Side-chain swaps in a nanobody modelled against a Roseibium DUF2199 protein

The starting design is a 114-residue nanobody, modelled with its three CDR loops and part of its framework against a DUF2199 domain-containing protein from Roseibium. All structures are predicted, and the changes in binding come from computational assessment of those interfaces rather than from measurement.

Target sequence, possibly one domain of the protein: MPQEAEVFSFVCNCCGKEHVGIPAYGYDMPVDYFDIPVMDRGKRAVLGTDTCVIDRERYYIKGILDIPIVGYDEPITWGLWAKVTEADYAQYRKLLGLDGSAFQATGKIDVTMPGYNELDKAGQTYALRCDLVGQPVGLRPRILLHPVSHRLFVDCSLGVSPERASELIAFMPH

Starting nanobody, numbered sequentially along the chain: QVQLVESGGGLVQAGGSLRLSCAASGSISSNDYMGWYRQAPGKQRELVAAINSAGSIAYADSVKGRFTLSRDNAKNTVYLQMNSLKPEDTAVYYCNVKSARNYWGQGTQVTVSS

The predicted pose of the binder on its target:
């Protein structure tokens, strides 16, 4: 039997306050963009809300990755950047403002998520392979990881305990 | 609301083959991931093979080249063809489907004798 929805809450170790509800967090830029010296960004890159192009040869799309919490109906929602091919980027651009449901692309995660970037490099999220699956107008593509033994895939496919969810949420800016 | 039923396990000699099936007993409206996990006594459950809804498939290194995952969407069924079986493959095999919620089957025993 599926569980009835409960309101998720926890006491934050960072600020000591109780947080109620499951937050969402979107990364502002790809790591590849962040790595450009600030003074060079204007001439080397174009960063939009949902798209990024670097050196007119690297292309990025922002999508949504959900991490389920065992026992709760709502997941942790992350806005992540994925590096894609020029051809897929061009196709995505043609669909802006339209129904994107037929859009599909293969990409690589271009953020380093806290809670997955431990000393073991196998734990880092940068360059994990994924598929982007388009959604109806007004919705970002969904990011579905290629199956892999990496902790992020396990968390996306099997869900996290409430305790693990609290740890991940504590890494979000607040 | 969704129940997953595994079948096709059993006892087989090393080098043999088995085909596992996982059928949904209810309606699955969508799925992000489907796959097989296994757990030997005293060990943690580990990924064997999985597929995402876009069709991307991966296998654990220990089974690559020997196991093949396939999906029949019309029958709401996922299969694991297991060839060249080794005693190390002995485990309970669990089907997993992630849709709106995460669903597990009850498991099917696979035993590979030397």
């Amino acid at each position: 039997m599926p569980q009835e929805a409960e309101v998720f809450s926890f006491v934050c170790n960072c600020c000591g306050k109780e947080h109620v509800g499951i937050p969402a967090y979107g990364y502002d830029m790809p790591v590849d963009y962040f790595d450009i010296p600030v003074m060079d960004r204007g001439k080397r890159a174009v960063l939009g809300t949902d798209t990024c192009v670097i050196d007119r040869e690297r292309y990025y799309i922002k999508g949504i990755l959900d991490i389920p919490i065992v026992g709760y109906d709502e997941p942790i929602t992350w806005g992540l950047w994925a590096k894609v091919t020029e051809a897929d980027y061009a196709q995505y651009r043609k669909l802006l403002g339209l129904d994107g449901s037929a859009f599909q692309a293969t990409g690589k995660i271009d953020v380093t998520m806290p809670g997955y970037n431990e000393l073991d490099k196998a734990g880092q999220t940068y360059a994990l392979r994924c598929d982007l699956v388009g959604q109806p107008v007004g919705l970002r593509p969904r990011i579905l990881l290629h199956p892999v033994s990496h902790r992020l895939f396990v968390d996306c496919s099997l869900g996290v305990s409430p305790e693990r969810a609290s740890e991940l949420i504590a890494f979000m800016p607040h | 609301q969704v129940q997953l039923v595994e079948s096709g396990g059993g006892l087989v000699q090393a080098g043999g083959s088995l085909r596992l099936s996982c059928a949904a007993s209810g309606s699955i409206s969508s799925n992000d991931y489907m796959g097989w996990y296994r757990q030997a006594p005293g060990k943690q459950r580990e990924l064997v093979a999985a597929i995402n809804s876009a069709g991307s498939i991966a296998y654990a290194d220990s089974v690559k080249g020997r196991f093949t995952l396939s999906r029949d969407n019309a029958k709401n069924t996922v299969y694991l063809q297991m060839n060249s079986l080794k005693p190390e493959d002995t485990a309970v095999y669990y089907c997993n489907v992630k849709s709106a919620r995460n669903y597990w089957g009850q498991g099917t025993q696979v035993t590979v004798s030397s």

The binder's Tyr33, Tyr37, Lys98, Asn102 and Trp104 gather around a target helix spanning Phe153 to Leu158. In CDR2, Asn52 and Ser56 hydrogen-bond to the target strands carrying Asp131, Leu145 and His146, while Ala50 and Ala58 rest against the target's loop residue Pro147. Each mutant is made from, and compared with, the working design, meaning the best so far.

As a result of swapping Tyr33 to Met in CDR1, predicted affinity falls sharply. The tyrosine hydrogen-bonds to the backbone of target Leu145 and lies against Phe153, Cys156 and Ser157. Flexible methionine offers neither ring nor hydroxyl, which may matter, but the mutant cannot be placed reliably enough to tell.

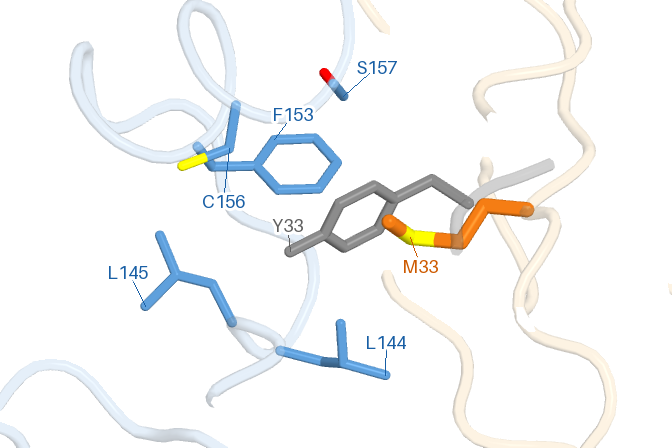
Tyr33 to Met, overlaid on the earlier pose near target Leu145, Phe153 and Ser157, with the old side chain gray, the new one orange and target residues blue. In every panel, a dashed line is a polar contact in that particular model; the description keeps to bonds found in a majority of the models.

The neighbouring swap, Asp32 to Ile, weakens predicted affinity. The aspartate forms a salt bridge with target Arg142 and touches Leu144. Isoleucine cannot pair with that charge, a possible cost, although no dependable pose emerges to confirm it.

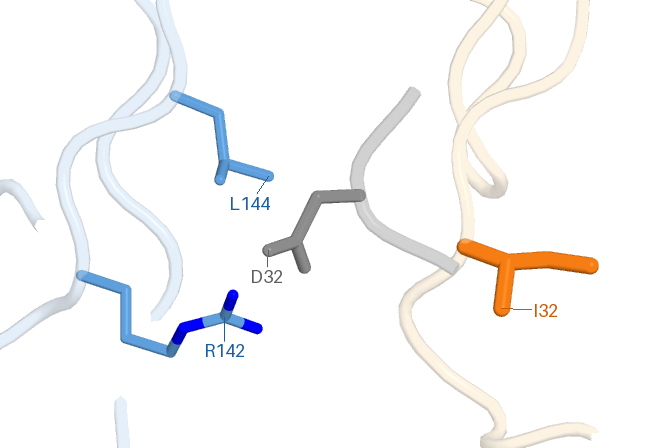
Asp32 to Ile, overlaid on the earlier pose beside target Arg142 and Leu144.

With Lys98 to Phe in CDR3, binding is expected to drop far below that of the working design. The lysine lies against target Pro68 and Ser157. A rigid ring may fit poorly where a slender, flexible chain sits, though the mutant's placement is too uncertain to show this.

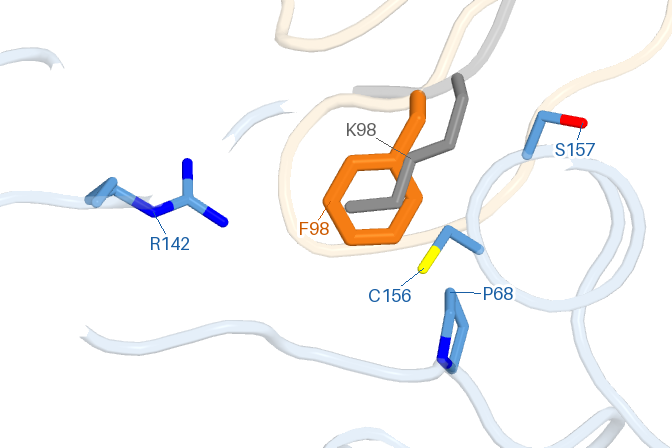
Lys98 to Phe, with target Pro68, Arg142, Cys156 and Ser157.

If we introduce Arg101 to Pro, also in CDR3, the model gives looser binding. The arginine's salt bridge to target Asp73 disappears, and proline finds no lasting contact. The binder shifts, so that its Asn31 reaches target Gln104 and Val133, while Asp32 leaves Arg142 and Tyr33 loses its bond to Leu145. The lost charge pairs and proline's constraint on the loop could both contribute.

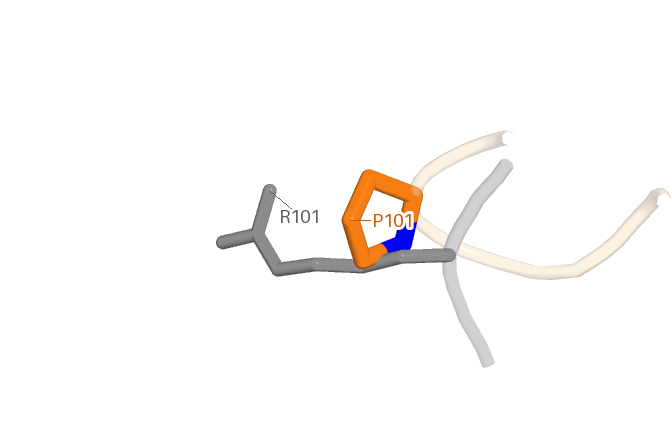
Arg101 to Pro, with the old binder overlaid on the new pose and no target residue near enough to draw.

When introduced into CDR2, Ser56 to Val greatly improves predicted binding. Serine's hydrogen bonds to target Asp131 and His146 give way to valine resting on Pro147, whose nonpolar ring suits a small hydrophobic partner. The binder shifts here too. Its Asn31 now hydrogen-bonds to target Gln104 and Asp131 and touches Val133, while the Asp32 salt bridge and the Tyr33 bond to Leu145 are lost. The benefit may therefore come from the whole rearrangement. This mutant becomes the working design.

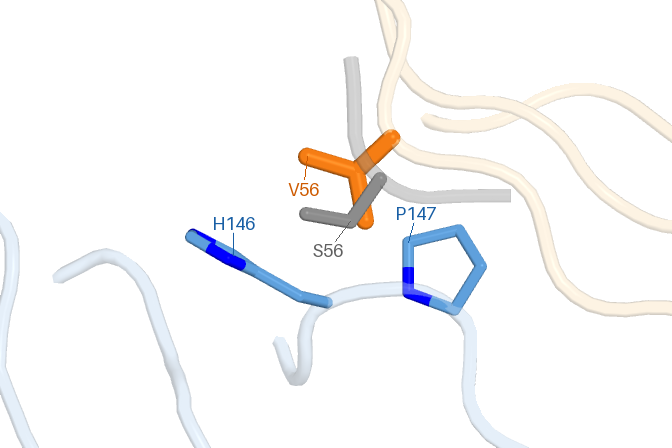
Ser56 to Val near target His146 and Pro147, with the old binder overlaid on the new pose.

Swapping Asn52 to Tyr makes predicted binding much weaker. In the shifted pose, this CDR2 asparagine sits against target Pro147. The mutant has no trustworthy placement, so one can only infer that the site depends on asparagine's compact shape or polar amide.

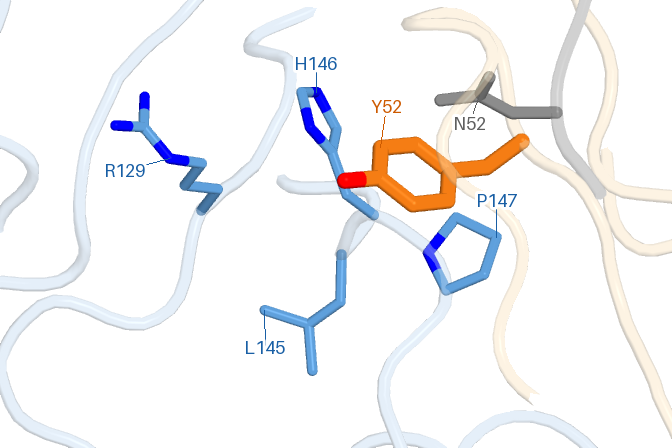
Asn52 to Tyr, overlaid on the earlier pose near target Leu145, His146 and Pro147.

As a result of Asp32 to Glu, computed affinity decreases steeply. The aspartate now only grazes target Leu144, whereas the longer glutamate restores a salt bridge to Arg142. However, binder Asn31 loses its hydrogen bond to target Asp131, and binder Asn96 and Trp104 both lose contact with Ser157. The new charge pair appears to cost more elsewhere than it returns.

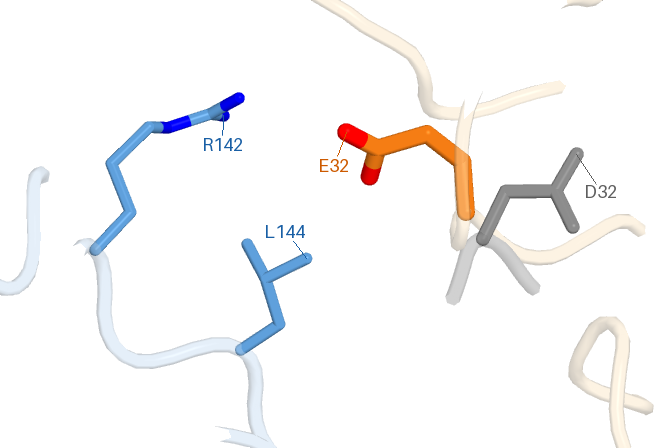
Asp32 to Glu, with target Arg142 and Leu144.

At the base of CDR3, Asn96 to Gln strongly weakens predicted affinity. Asparagine hydrogen-bonds to target Ser157, which glutamine merely brushes. Binder Trp104 also loses Ser157, although Tyr33 gains contact with Pro147. The extra methylene probably puts the same amide out of register.

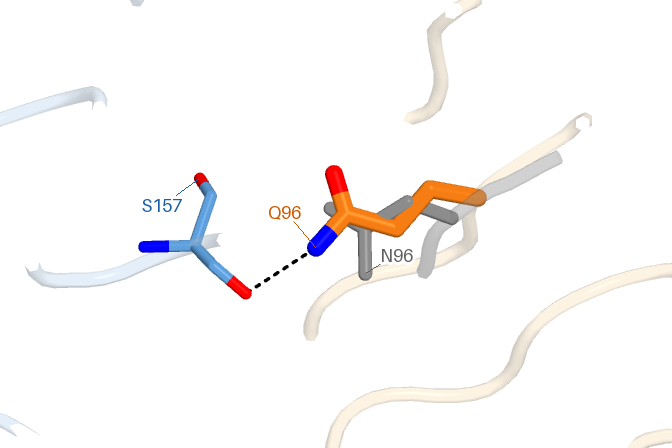
Asn96 to Gln, with target Ser157.

With Ile51 to Val in CDR2, binding is expected to stay about level with the working design. Both residues make only glancing contact with target Pro147, so the missing carbon seems to matter little. Ile51 is retained.

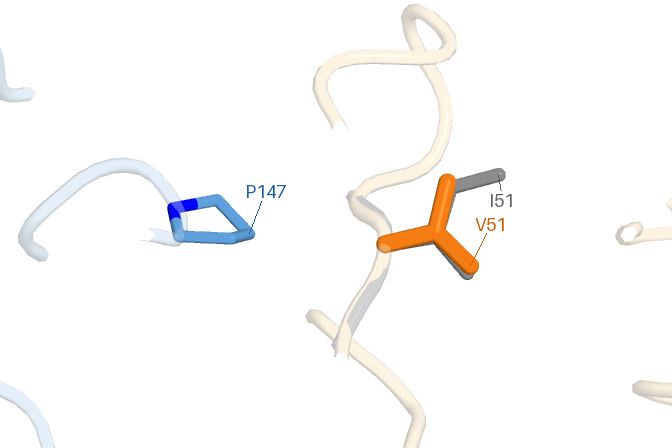
Ile51 to Val, with target Pro147.

If we introduce Asn52 to Val, the prediction is much looser binding. Asparagine's contact with target Pro147 gives way to no reliable pose at all. Since valine is small, bulk alone cannot explain both results at this position. The amide or the unbranched shape may be what counts.

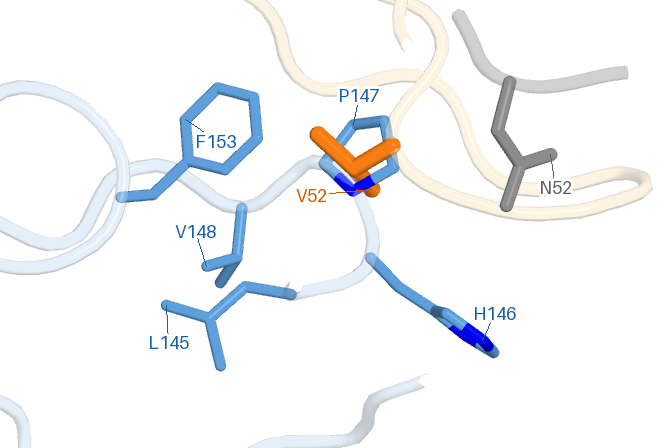
Asn52 to Val, overlaid on the earlier pose near target His146, Pro147 and Phe153.

When introduced into the working design, Lys98 to Arg severely impairs predicted binding. Lysine lightly touches target Leu144, Cys156 and Ser157, and arginine does the same while also brushing Asp66. Binder Leu47 loses its contact with target Phe153, but these modest changes do not readily explain so large a drop.

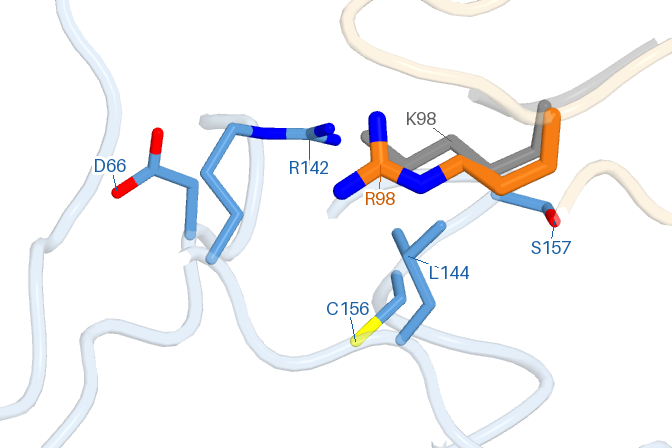
Lys98 to Arg, with target Asp66, Leu144, Cys156 and Ser157.

Swapping Tyr33 to Thr makes predicted binding stronger. Tyrosine at this stage touches target Leu144 and Phe153 and hydrogen-bonds to Ser157. Threonine keeps only Phe153, but binder Asn102 gains a hydrogen bond to the backbone of Cys156. A short, branched residue may let CDR3 settle against the helix. Methionine is longer and was tested in the original pose, so the two results need not conflict. Thr33 joins Val56 in the working design.

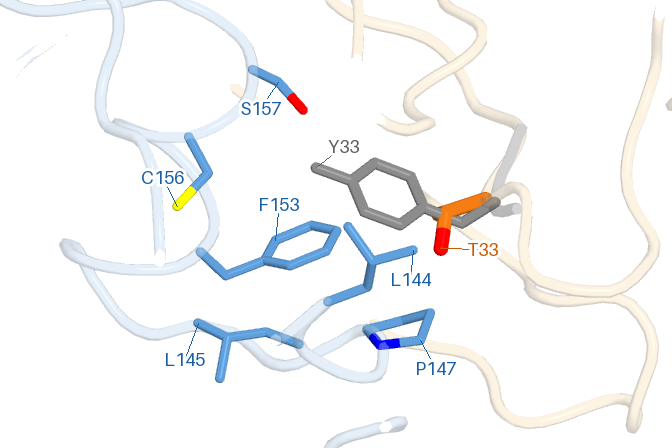
Tyr33 to Thr, with target Leu144, Phe153, Cys156 and Ser157.

As a result of Lys98 to Arg, now made alongside Thr33, predicted affinity roughly holds. Lysine here rests on target Cys156 and hydrogen-bonds to its backbone. Arginine keeps both interactions and adds a bond to the backbone of Asp66, without evident benefit. The same swap was costly beside Tyr33, suggesting that threonine leaves more room. Lys98 stays.

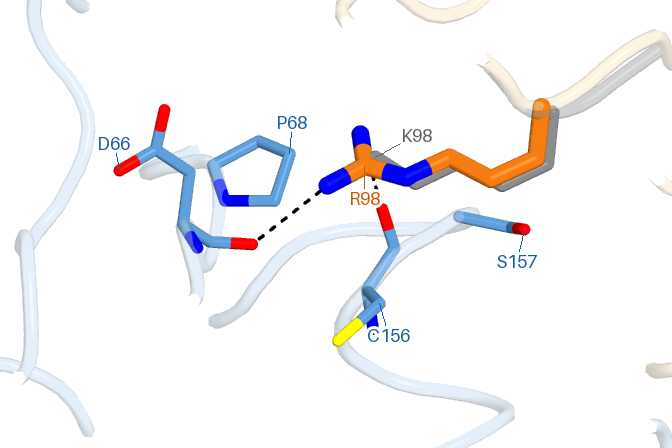
Lys98 to Arg, with target Asp66, Pro68, Cys156 and Ser157.

The swap Val56 to Ile leaves predicted affinity essentially as it is. Isoleucine keeps valine's contact with target Pro147 and also reaches His146. Covering the proline seems sufficient, and Val56 is kept.

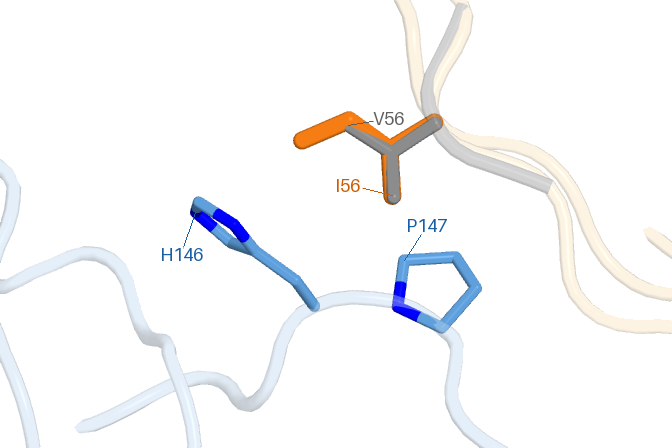
Val56 to Ile, with target His146 and Pro147.

With Asn102 to Met in CDR3, binding is expected to decrease greatly. Asparagine hydrogen-bonds to the backbone of target Cys156 and Ser157, while methionine only leans on Ser157. Binder Lys98 also loses its packing against Cys156, and Ala100 its contact with Arg142. The amide probably anchors the loop to the helix.

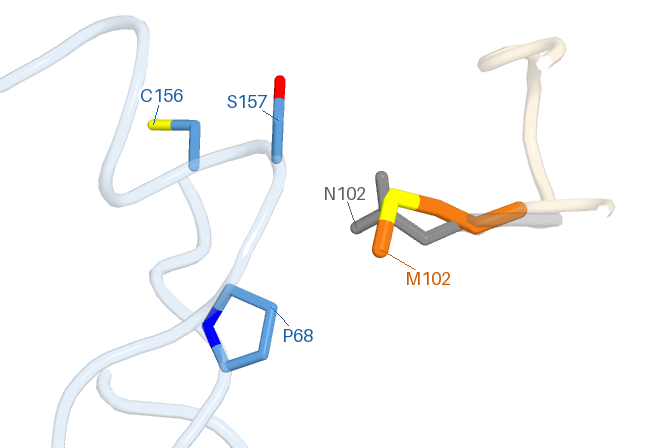
Asn102 to Met, with target Pro68, Cys156 and Ser157.

The best design overall carries Ser56 to Val and Tyr33 to Thr. Its interface is modelled with confidence, and it is predicted to bind far better than the start.

Final sequence: QVQLVESGGGLVQAGGSLRLSCAASGSISSNDTMGWYRQAPGKQRELVAAINSAGVIAYADSVKGRFTLSRDNAKNTVYLQMNSLKPEDTAVYYCNVKSARNYWGQGTQVTVSS

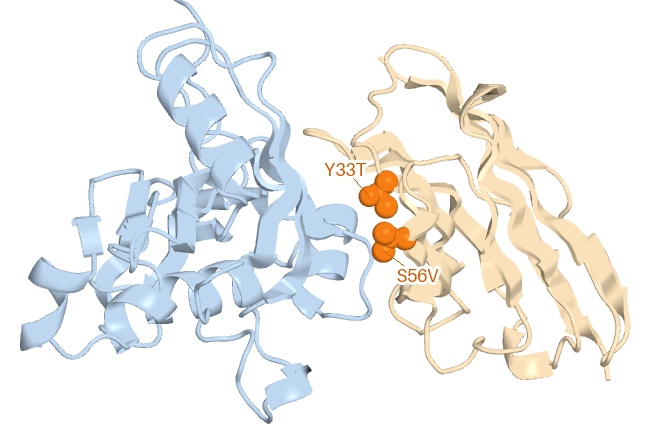
The final complex, with the target pale blue, the binder pale orange and the changed side chains as orange spheres.

The predictions favor a binder that covers the target's Pro147 and holds the helix from Phe153 to Leu158. Pro147 is met by the binder's Ala50, Asn52, Ala58 and a branched hydrophobic residue at 56, either valine or isoleucine. Along the helix, threonine is preferred at binder position 33 against Phe153, and framework residues Tyr37, Arg45, Leu47 and Trp104, none of them varied here, supply further packing. Polar anchors come from binder Asn31 to target Gln104 and Asp131, and from Asn102 and Lys98 to the helix backbone.

The predictions also favor keeping the binder's Asp32, Asn52, Asn96, Arg101 and Asn102, since every swap tried at these positions lowers computed binding. Position 98 does best with lysine, tolerates arginine only once Thr33 is present, and fares poorly with phenylalanine in the starting design. Lengthening a polar side chain or replacing an asparagine with a hydrophobic residue is generally disfavored, and an added salt bridge is no help when it comes with lost contacts at target Asp131 and Ser157.